The starting design is a minibinder of three helices. Helix 1 and helix 2 lie on the target, while helix 3 makes no steady contact with it. The target is the bacterial flavoprotein WrbA, an FMN-binding quinone oxidoreductase. Structures and outcomes here are all computed, not measured, so an experiment could disagree with any of them.

Target sequence, WrbA: MSPAKTLLIVYHSQSGNTERLARCVAEGASEAEGVSVRCLRAFDAGVDDLARCDGLLLGTPENFGTMSGALKDFFDRTFYPLEGQLTGLPYAVFVSAGNDGTNAVREIGRIANGYGWREVAPACIARGEVTETHLGECRDLGRAMAEGLAMGVF

Starting design, the first baseline: DEEEEELEFTLEVFRKNLEIVKEEFQDFLEDYEENGDEESEEEYLKGLKEFGKVVHGLKHSTEEDFEELKEDMKEFLEFIEEYLEERQ

Predicted complex (target, then binder):
């Protein structure tokens, strides 16, 4: 029996919107067999969690045109301890935003390039109030990411 | 023995279909990584959604569901093929 793959979901949520997205990402991912899904708030995630994952999903609100401070803190705490060790890690992003979200995605991408991560899907951005369509898209993202890891596509 | 042979045949059919889905999605992912742009993001996300749905269905379905899954898989593969053809 091969070791299970681990999909790590790291997110921050202020108003609860991003948490709703993250729960659906985790629900979708948990449908896949052969994948261990870990969903952690950014303040609760650290070097050991990141070092042990095979795929990564990052969730944040876009506040003031960028990612949450909590997600930035996660990057600040994990970059140097793991520098050069995560090249090729598949990741994707989900964002809750008022009317944009693209700058949060861009800023995350710049940091991800520093780690050498591989973006395997465009970001899912929920603009405005979180709808069932947004939640469904996040569920689909989680499922596809987990299934891709299990099959060795990523 | 009859039940054992049916199970093995059913698993073999599922593995074959999963292999086809895997290979087609790998081509789709490679195209996105090489040629993806803002205009293709919506189509890529649709393909990613269908990939996850088909794989989940193939792993968790019984033989009774297989005809419906074949149709879903056909639609997925046709979507990927049309996408790749239009981008070449």
């Amino acid at each position: 029996m091969s070791p299970a793959k681990t999909l790590l979901i790291v997110y921050h949520s202020q108003s609860g919107n991003t948490e709703r997205l993250a729960r659906c990402v985790a629900e979708g991912a948990s449908e896949a067999e052969g994948v261990s899904v870990r969903c952690l708030r950014a303040f609760d995630a650290g070097v050991d969690d990141l070092a042990r994952c095979d795929g990564l999903l990052l969730g944040t609100p876009e506040n003031f045109g960028t990612m949450s401070g909590a997600l930035k803190d996660f990057f600040d705490r994990t970059f140097y301890p793991l520098e050069g060790q995560l090249t090729g890690l598949p990741y994707a992003v989900f964002v809750s935003a008022g009317n944009d979200g693209t700058n949060a995605v861009r800023e995350i991408g710049r940091i991800a390039n520093g780690y050498g991560w591989r973006e395997v899907a465009p970001a899912c951005i929920a603009r405005g109030e979180v709808t069932e369509t947004h939640l469904g898209e996040c569920r689909d993202l989680g499922r596809a990411m987990a299934e891709g890891l299990a099959m060795g596509v990523f | 023995d009859e039940e054992e042979e049916e199970l093995e045949f059913t698993l073999e059919v599922f593995r074959k279909n999963l292999e086809i889905v895997k290979e087609e999605f790998q081509d789709f992912l490679e195209d996105y990584e090489e040629n993806g742009d803002e205009e293709s993001e919506e189509e890529y996300l649709k393909g990613l959604k269908e990939f996850g749905k088909v794989v989940h269905g193939l792993k968790h379905s019984t033989e009774e569901d297989f005809e419906e899954l074949k149709e879903d898989m056909k639609e997925f593969l046709e979507f990927i093929e049309e996408y790749l053809e239009e981008r070449q």

The binder covers three neighboring areas of the target. The first is a greasy patch made by the loop Val120, Ala121 and Pro122, the helix residues Leu141, Ala144 and Met145, and the C-terminal Phe154. The second is the end of the last helix, from Glu147 to Met151, with Val153 just beyond. The third is a charged rim of Glu31, Glu33, Arg118 and Asp140.

From helix 1, the binder's Phe25, Gln26 and Leu29 lie against the target's tail, and Lys22 hydrogen-bonds to the backbone of Met151. Tyr32 sits on Pro122, and the binder's Glu33 forms a salt bridge with Arg118. From helix 2, Tyr44 hydrogen-bonds to the backbone of Val120, and Leu45 and Leu48 cover part of the greasy patch. Phe51 fills the area around Glu147, Gly148, Met151 and Val153. Lys59 pairs with Glu147.

## Step 1: Tyr32Glu + Glu41Pro + Lys49Tyr + Phe51Ile

This combination is predicted to be strongly damaging, and the baseline stays. In the baseline, Tyr32 and Glu41 both touch Pro122, Lys49 lies along Asp140, and Phe51 covers the end of the last target helix. The variant has no reliable modelled position, so its new contacts can't be read. A likely contributor is Pro41, since proline fits poorly inside a helix, but the four edits can't be separated.

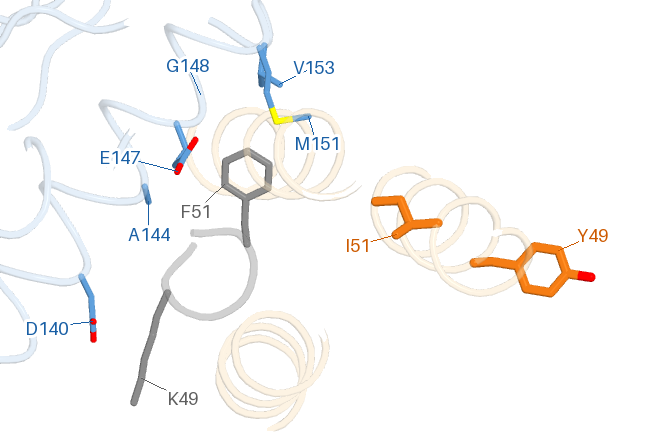
Phe51Ile and Lys49Tyr, laid onto the earlier design's pose, near the target's Asp140, Ala144, Glu147, Gly148, Met151 and Val153; old side chains are gray, new ones orange and target residues blue. Here and below, any dashes link polar atoms that lie close in one sampled model; a bond that most other predictions lack is treated as absent in the text.

## Step 2: Leu29Val + Glu41Leu

The pair ranks lower than the baseline, which is kept. Both new side chains hold their old partners: Val29 still meets Phe154 and Leu41 still meets Pro122. Nearby, Leu48 trades Ala144 for Ala121, and Tyr44 lets go of Ala121. Valine is smaller than leucine and may fill the space by Phe154 less well, though Glu41Leu could equally be responsible.

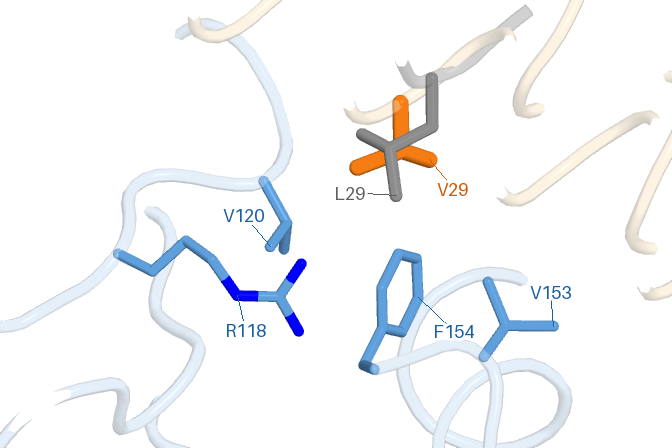
Leu29Val in helix 1, with the target's Arg118, Val120, Val153 and Phe154.

## Step 3: Glu33Arg + Phe51Leu

Computed to be unfavorable, this pair leaves the baseline unchanged. The binder's Glu33, in helix 1, starts out paired with the target's Arg118; an arginine there would bring positive charge toward positive charge. Phe51, in helix 2, gives way to a smaller side chain without an aromatic ring. The model doesn't settle on a placement, so the share of each edit stays open.

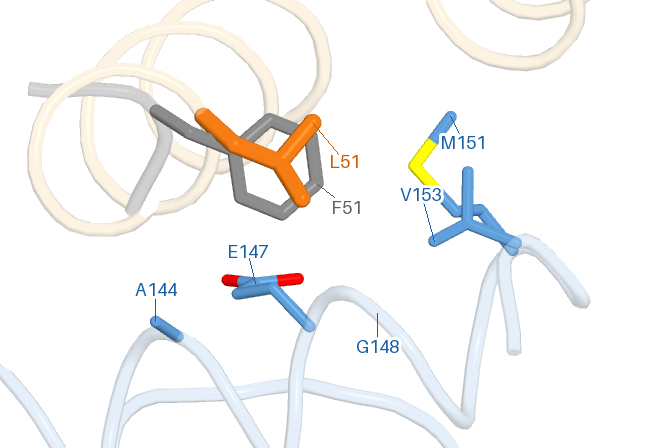
Phe51Leu in helix 2, with the target's Ala144, Glu147, Gly148, Met151 and Val153.

## Step 4: Lys22Pro + Leu45Glu

Here the predicted loss is large, and the baseline carries on. Lys22 had been bonded to the backbone of Met151, and proline has no side-chain group that can replace that bond. Leu45 had been resting on Pro122, where glutamate puts a charge against a nonpolar surface. Either change could plausibly hurt, and the uncertain pose doesn't say which matters more.

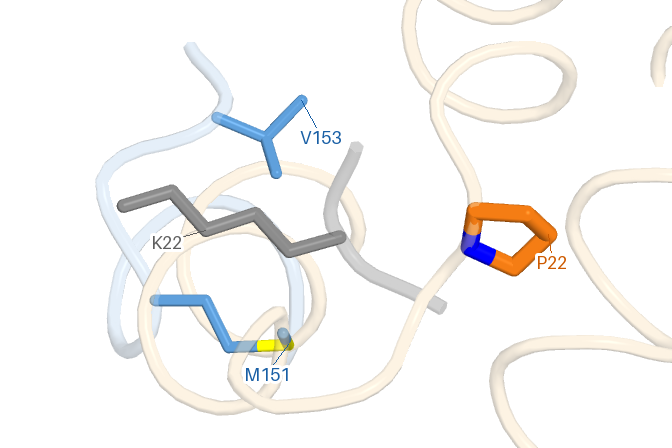
Lys22Pro, laid onto the earlier design's pose, with the target's Met151 and Val153.

## Step 5: Leu18Trp + Glu33Pro + Phe51Trp + His56Phe

The set ranks far lower, so nothing is carried forward. Before the edits, Leu18 only grazes Met151, the binder's Glu33 pairs with Arg118, Phe51 covers the end of the last target helix, and His56 lies against Glu31. No dependable arrangement emerges afterwards. Proline in the middle of helix 1 is one probable problem, but the bulkier Trp51 and the loss of polar His56 can't be ruled out.

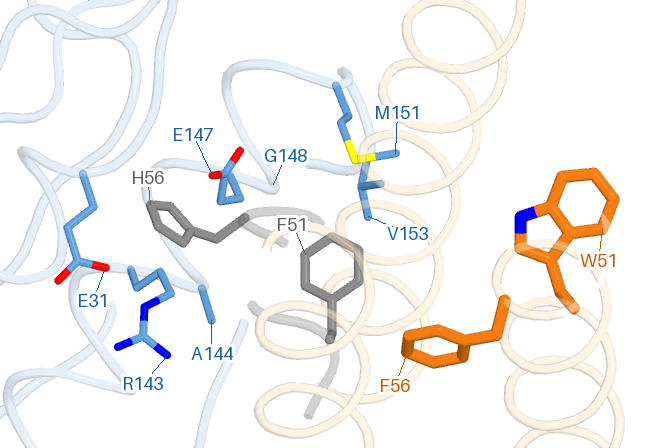
Phe51Trp and His56Phe, laid onto the earlier design's pose, with the target's Glu31, Arg143, Ala144, Glu147, Gly148, Met151 and Val153.

## Step 6: Phe25Lys + Glu33Arg + Leu48Phe + Lys49Leu

Taken together, these edits are predicted to be severely damaging, and the baseline stands. Phe25 sits on Val153 and Phe154 at the target's tail, a nonpolar spot where a charged lysine is a poor match. That may be part of the cost. Glu33Arg again removes the pairing with Arg118, while Leu48 and Lys49 start from Ala144 and Asp140. With no trustworthy pose, this result says little about Leu48Phe or Lys49Leu individually.

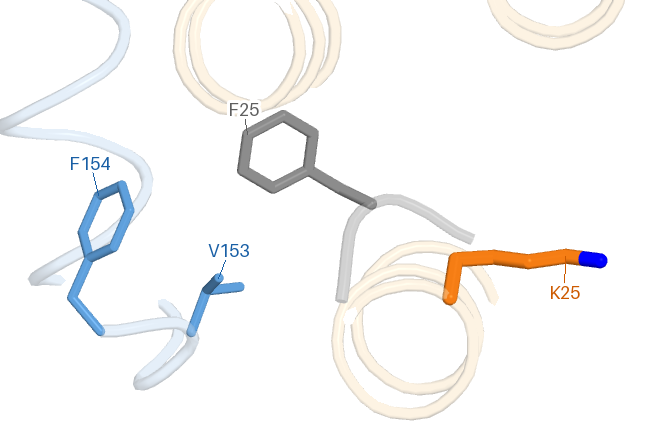
Phe25Lys, laid onto the earlier design's pose, with the target's Val153 and Phe154.

## Step 7: Leu45Val + Leu48Phe

This pair is computed to be favorable and becomes the new baseline. In helix 2, Val45 keeps its place on Pro122. Phe48 reaches well past Ala144, the only partner of Leu48, to meet Ala121, Leu141 and Phe154 too. A large aromatic ring probably suits this broad nonpolar patch. Elsewhere, Gln26 gains a hydrogen bond to the backbone of Val153, Lys49 forms a salt bridge with Asp140, and Phe25 moves off Phe154.

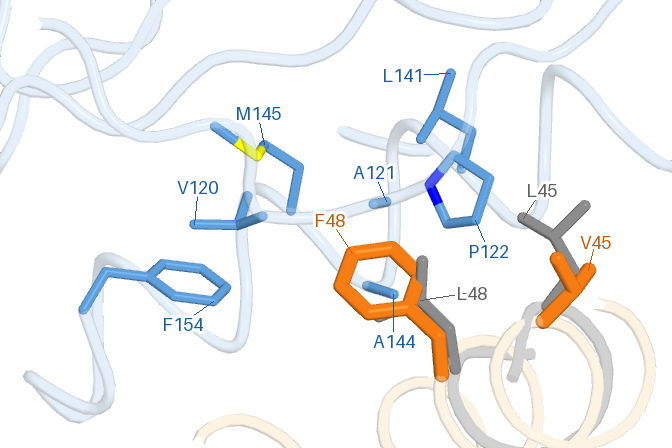
Leu48Phe and Leu45Val in helix 2, with the target's Val120, Ala121, Pro122, Leu141, Ala144, Met145 and Phe154.

## Step 8: Leu7Glu + Lys49Val

Ranking higher than its parent, this variant is the baseline from here on. Residue 7 lies in a loop with no steady target contact, before or after. At position 49 the salt bridge with Asp140 is gone, yet Val49 still rests against that residue. Tyr44 now also packs against Val120, while Phe48 leaves Leu141. The contacts don't clearly account for the gain, which could come from either edit. They do suggest that the salt bridge isn't essential.

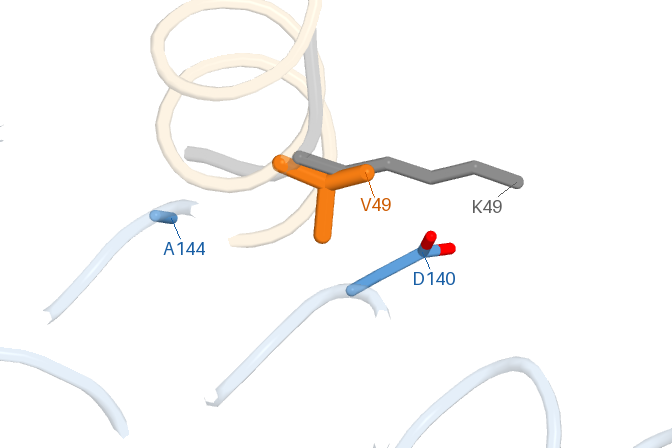
Lys49Val in helix 2, with the target's Asp140 and Ala144.

## Step 9: Glu33Leu + Val45Met

These two edits are predicted to be advantageous, and they are carried forward. Leu33 gives up the salt bridge with Arg118 and only brushes Arg118, Glu119 and Val120. Met45 stays on Pro122 and extends to Leu141, while Phe48 picks up Met145. The longer nonpolar side chain at position 45 may add useful coverage, but the part played by Leu33 can't be isolated.

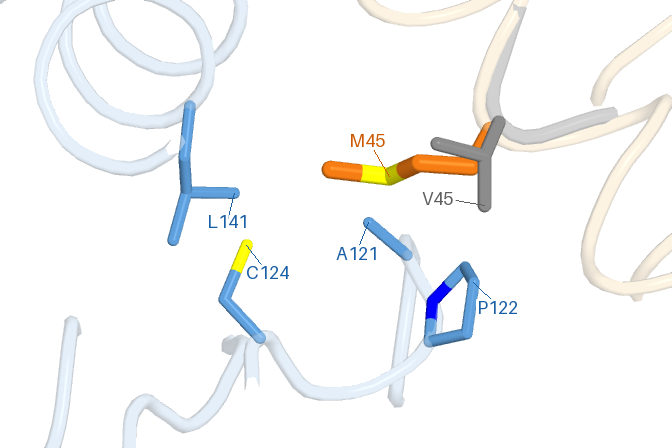
Val45Met in helix 2, with the target's Ala121, Pro122, Cys124 and Leu141.

## Step 10: Leu33Arg + Phe51Leu

Against the improved baseline, this pair ranks far lower and is dropped. This time the pose is readable. Arg33 lies against Arg118, a clash of like charges, although it also bonds to the backbone of Glu119. Leu51 merely skims Gly148, Met151 and Val153, and loses Glu147, probably because it is smaller than phenylalanine. Lys22 also loses its bond to Met151. Both edits have a plausible cost, and the result doesn't divide it.

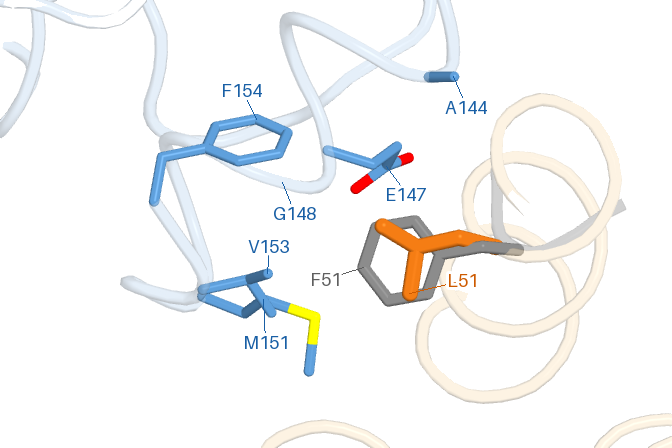
Phe51Leu in helix 2, with the target's Ala144, Glu147, Gly148, Met151, Val153 and Phe154.

## Step 11: Phe14Arg + Phe28Met + Asp65Thr + Glu86Lys

The group is computed to be favorable and sets a new baseline. None of the four residues touches the target steadily, before or after: 14 and 28 lie in helix 1, 65 and 86 in helix 3. Small shifts appear elsewhere, as Phe48 regains Leu141, Met45 leaves it, and Phe51 moves off Met151. These contacts don't explain the improvement, and no single edit can be credited.

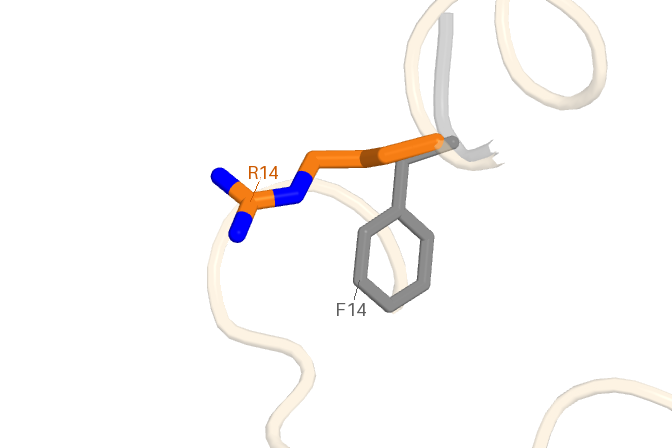
Phe14Arg in helix 1; no target residue is close enough to be drawn.

## Step 12: Phe25Met + Gln26Ile

The outcome is neutral: the pair is predicted to be tolerated, and the baseline is kept. Met25 and Ile26, both in helix 1, hold on to Val153 just as Phe25 and Gln26 do. Phe48 loses Val120 and Leu141, while Met45 gains Leu141. One nonpolar side chain replacing another at position 25 probably preserves much of the same surface.

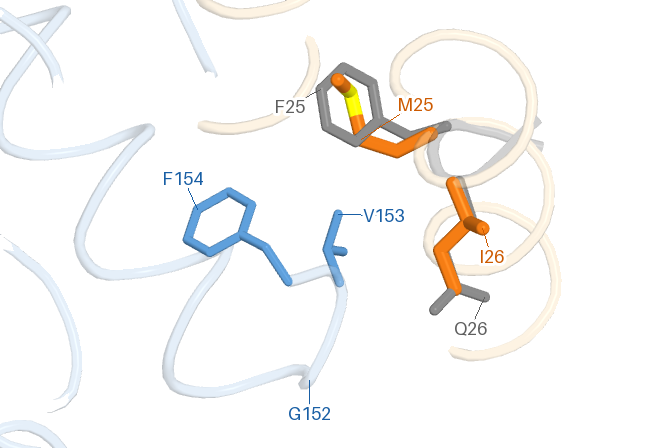
Gln26Ile and Phe25Met in helix 1, with the target's Gly152, Val153 and Phe154.

## Step 13: Arg15Leu + Gln26Ile

This variant ranks about level with the baseline, which remains in place. Arg15, in helix 1, has no steady target contact, and neither does its leucine replacement. Ile26 once more sits on Val153, as Gln26 does, and the only other change is that Phe48 loses Leu141. Val153 is nonpolar, so it can plausibly accept isoleucine.

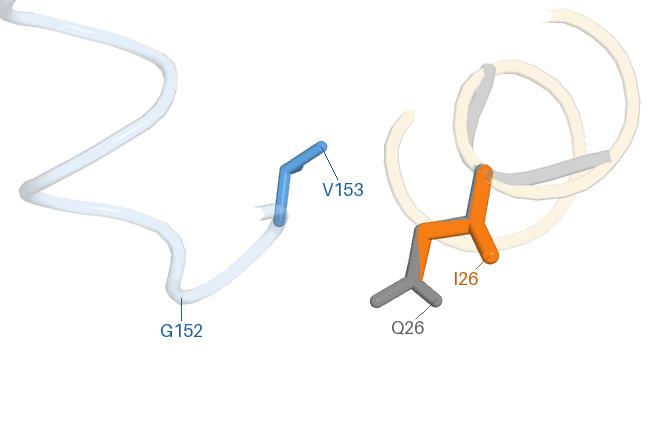
Gln26Ile in helix 1, with the target's Gly152 and Val153.

## Step 14: Gln26Phe + Met45Val + Phe51Asn + His56Lys

A heavy loss is predicted for this set, and the baseline doesn't move. Before the change, Gln26 lies on Val153, Met45 on Pro122, Phe51 on Glu147, Gly148 and Val153, and His56 on Glu31 and Arg143. The variant's placement is too uncertain to interpret. Asn51 is small and polar where a large aromatic had been, a likely weakness, though the other three edits may contribute.

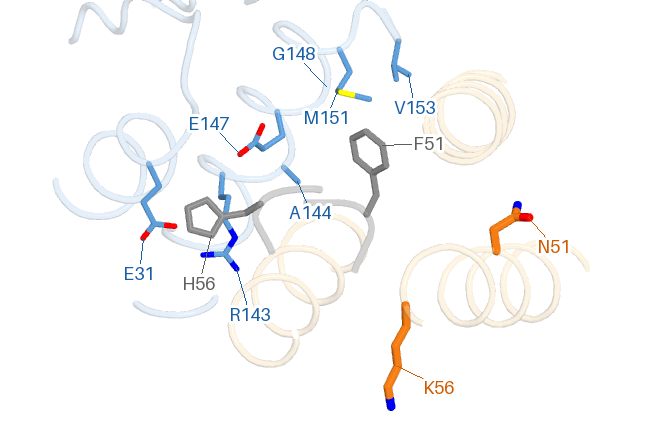
Phe51Asn and His56Lys, laid onto the earlier design's pose, with the target's Glu31, Arg143, Ala144, Glu147, Gly148, Met151 and Val153.

## Step 15: Lys22Phe + Phe25Leu + Tyr44Ile + His60Arg

Computed to be highly unfavorable, these edits are set aside. Two of the baseline's polar anchors are removed: Lys22 bonds to the backbone of Met151 and Tyr44 to that of Val120, and neither phenylalanine nor isoleucine has a polar side-chain group to do the same. That is a reasonable explanation, but not an isolated one. Phe25 also leaves Val153, and His60 had only brushed the target's Glu31 and Glu33. The new pose is unclear.

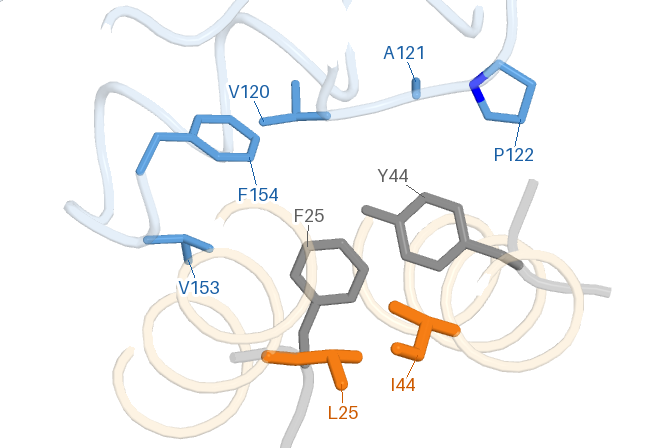
Tyr44Ile and Phe25Leu, laid onto the earlier design's pose, with the target's Val120, Ala121, Pro122, Val153 and Phe154.

## Step 16: Leu29Val + Phe48Gly

The pair ranks far lower, and the baseline holds. Phe48 had covered Val120, Ala121, Leu141, Ala144, Met145 and Phe154; Gly48, with no side chain to speak of, just grazes Ala144. This emptied patch is the probable main cost. Val29 gives up Val120 but touches Val153 and Phe154, and Phe51 returns to Met151. Neither shift makes up for the loss in the prediction.

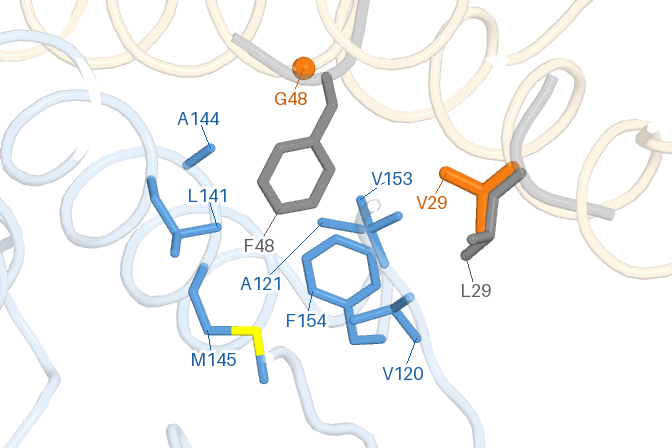
Phe48Gly and Leu29Val, with the target's Val120, Ala121, Leu141, Ala144, Met145, Val153 and Phe154.

## Step 17: Asp31Thr + Ser61Gly

No real change is predicted, so the baseline stays as it is. Asp31, in helix 1, and Ser61, in a loop, have no steady target contact, and their replacements don't either. The binder's His60 settles more firmly on the target's Glu33, without a visible benefit in the ranking.

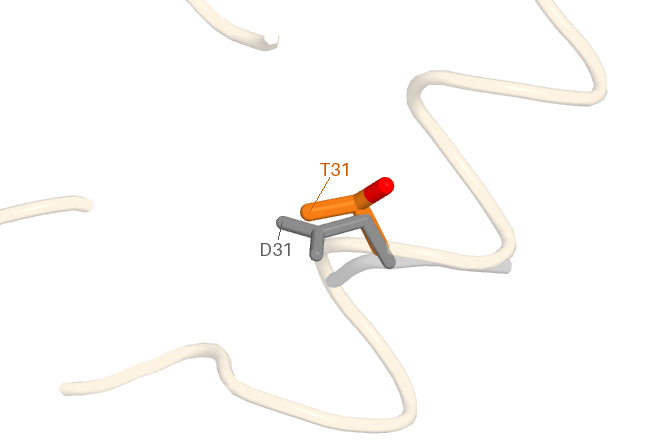
Asp31Thr in helix 1; no target residue is close enough to be drawn.

## The final design

The best design overall is the baseline set at step 11, and it ranks far higher than the starting design in predicted binding. It carries Leu7Glu, Phe14Arg, Phe28Met, Glu33Leu, Leu45Met, Leu48Phe, Lys49Val, Asp65Thr and Glu86Lys.

Final design sequence: DEEEEEEEFTLEVRRKNLEIVKEEFQDMLEDYLENGDEESEEEYMKGFVEFGKVVHGLKHSTEETFEELKEDMKEFLEFIEEYLEKRQ

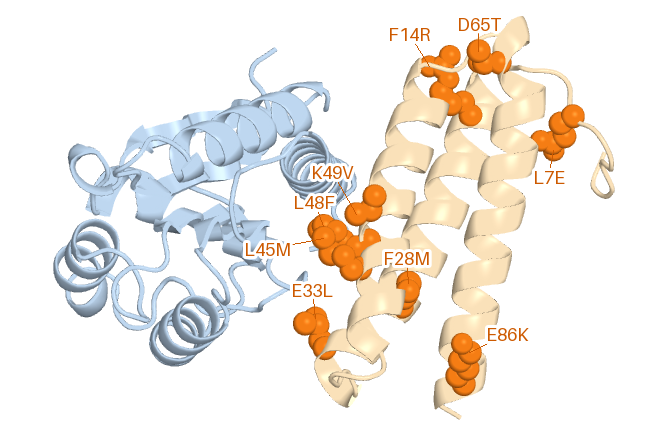
The whole final complex, with the target in pale blue, the binder in pale orange, and side chains that differ from the start as orange spheres.

## What this target wants from a binder

The predictions favor a large aromatic at position 48, over the patch from Val120 and Ala121 to Leu141, Ala144, Met145 and Phe154. Phenylalanine arrives there in a favorable pair, and glycine appears in a strongly unfavorable one. Next to it, position 45 wants a nonpolar side chain against Pro122, with methionine in the best design; glutamate there belongs to a failing pair.

Phenylalanine looks like the choice to keep at position 51. Every set that replaces it, with isoleucine, leucine, tryptophan or asparagine, ranks lower, though always alongside other edits. Lys22 and Tyr44 are also best kept, as their side chains bond to the target's backbone and the sets that remove them fare badly.

Near the target's tail, position 25 accepts methionine and position 26 accepts isoleucine. Lysine at 25 and phenylalanine at 26 occur only in sets with large predicted losses.

At the charged rim, salt bridges appear less necessary than they look. Leucine at 33 and valine at 49 both enter through favorable pairs, despite giving up charge pairing with Arg118 and Asp140. What the predictions disfavor is arginine at 33, facing Arg118, which ranks lower in every set that includes it. Proline within the contacting helices is also best avoided, since each set containing it does much worse. Away from the interface, edits can still shift the ranking for reasons the contacts don't show.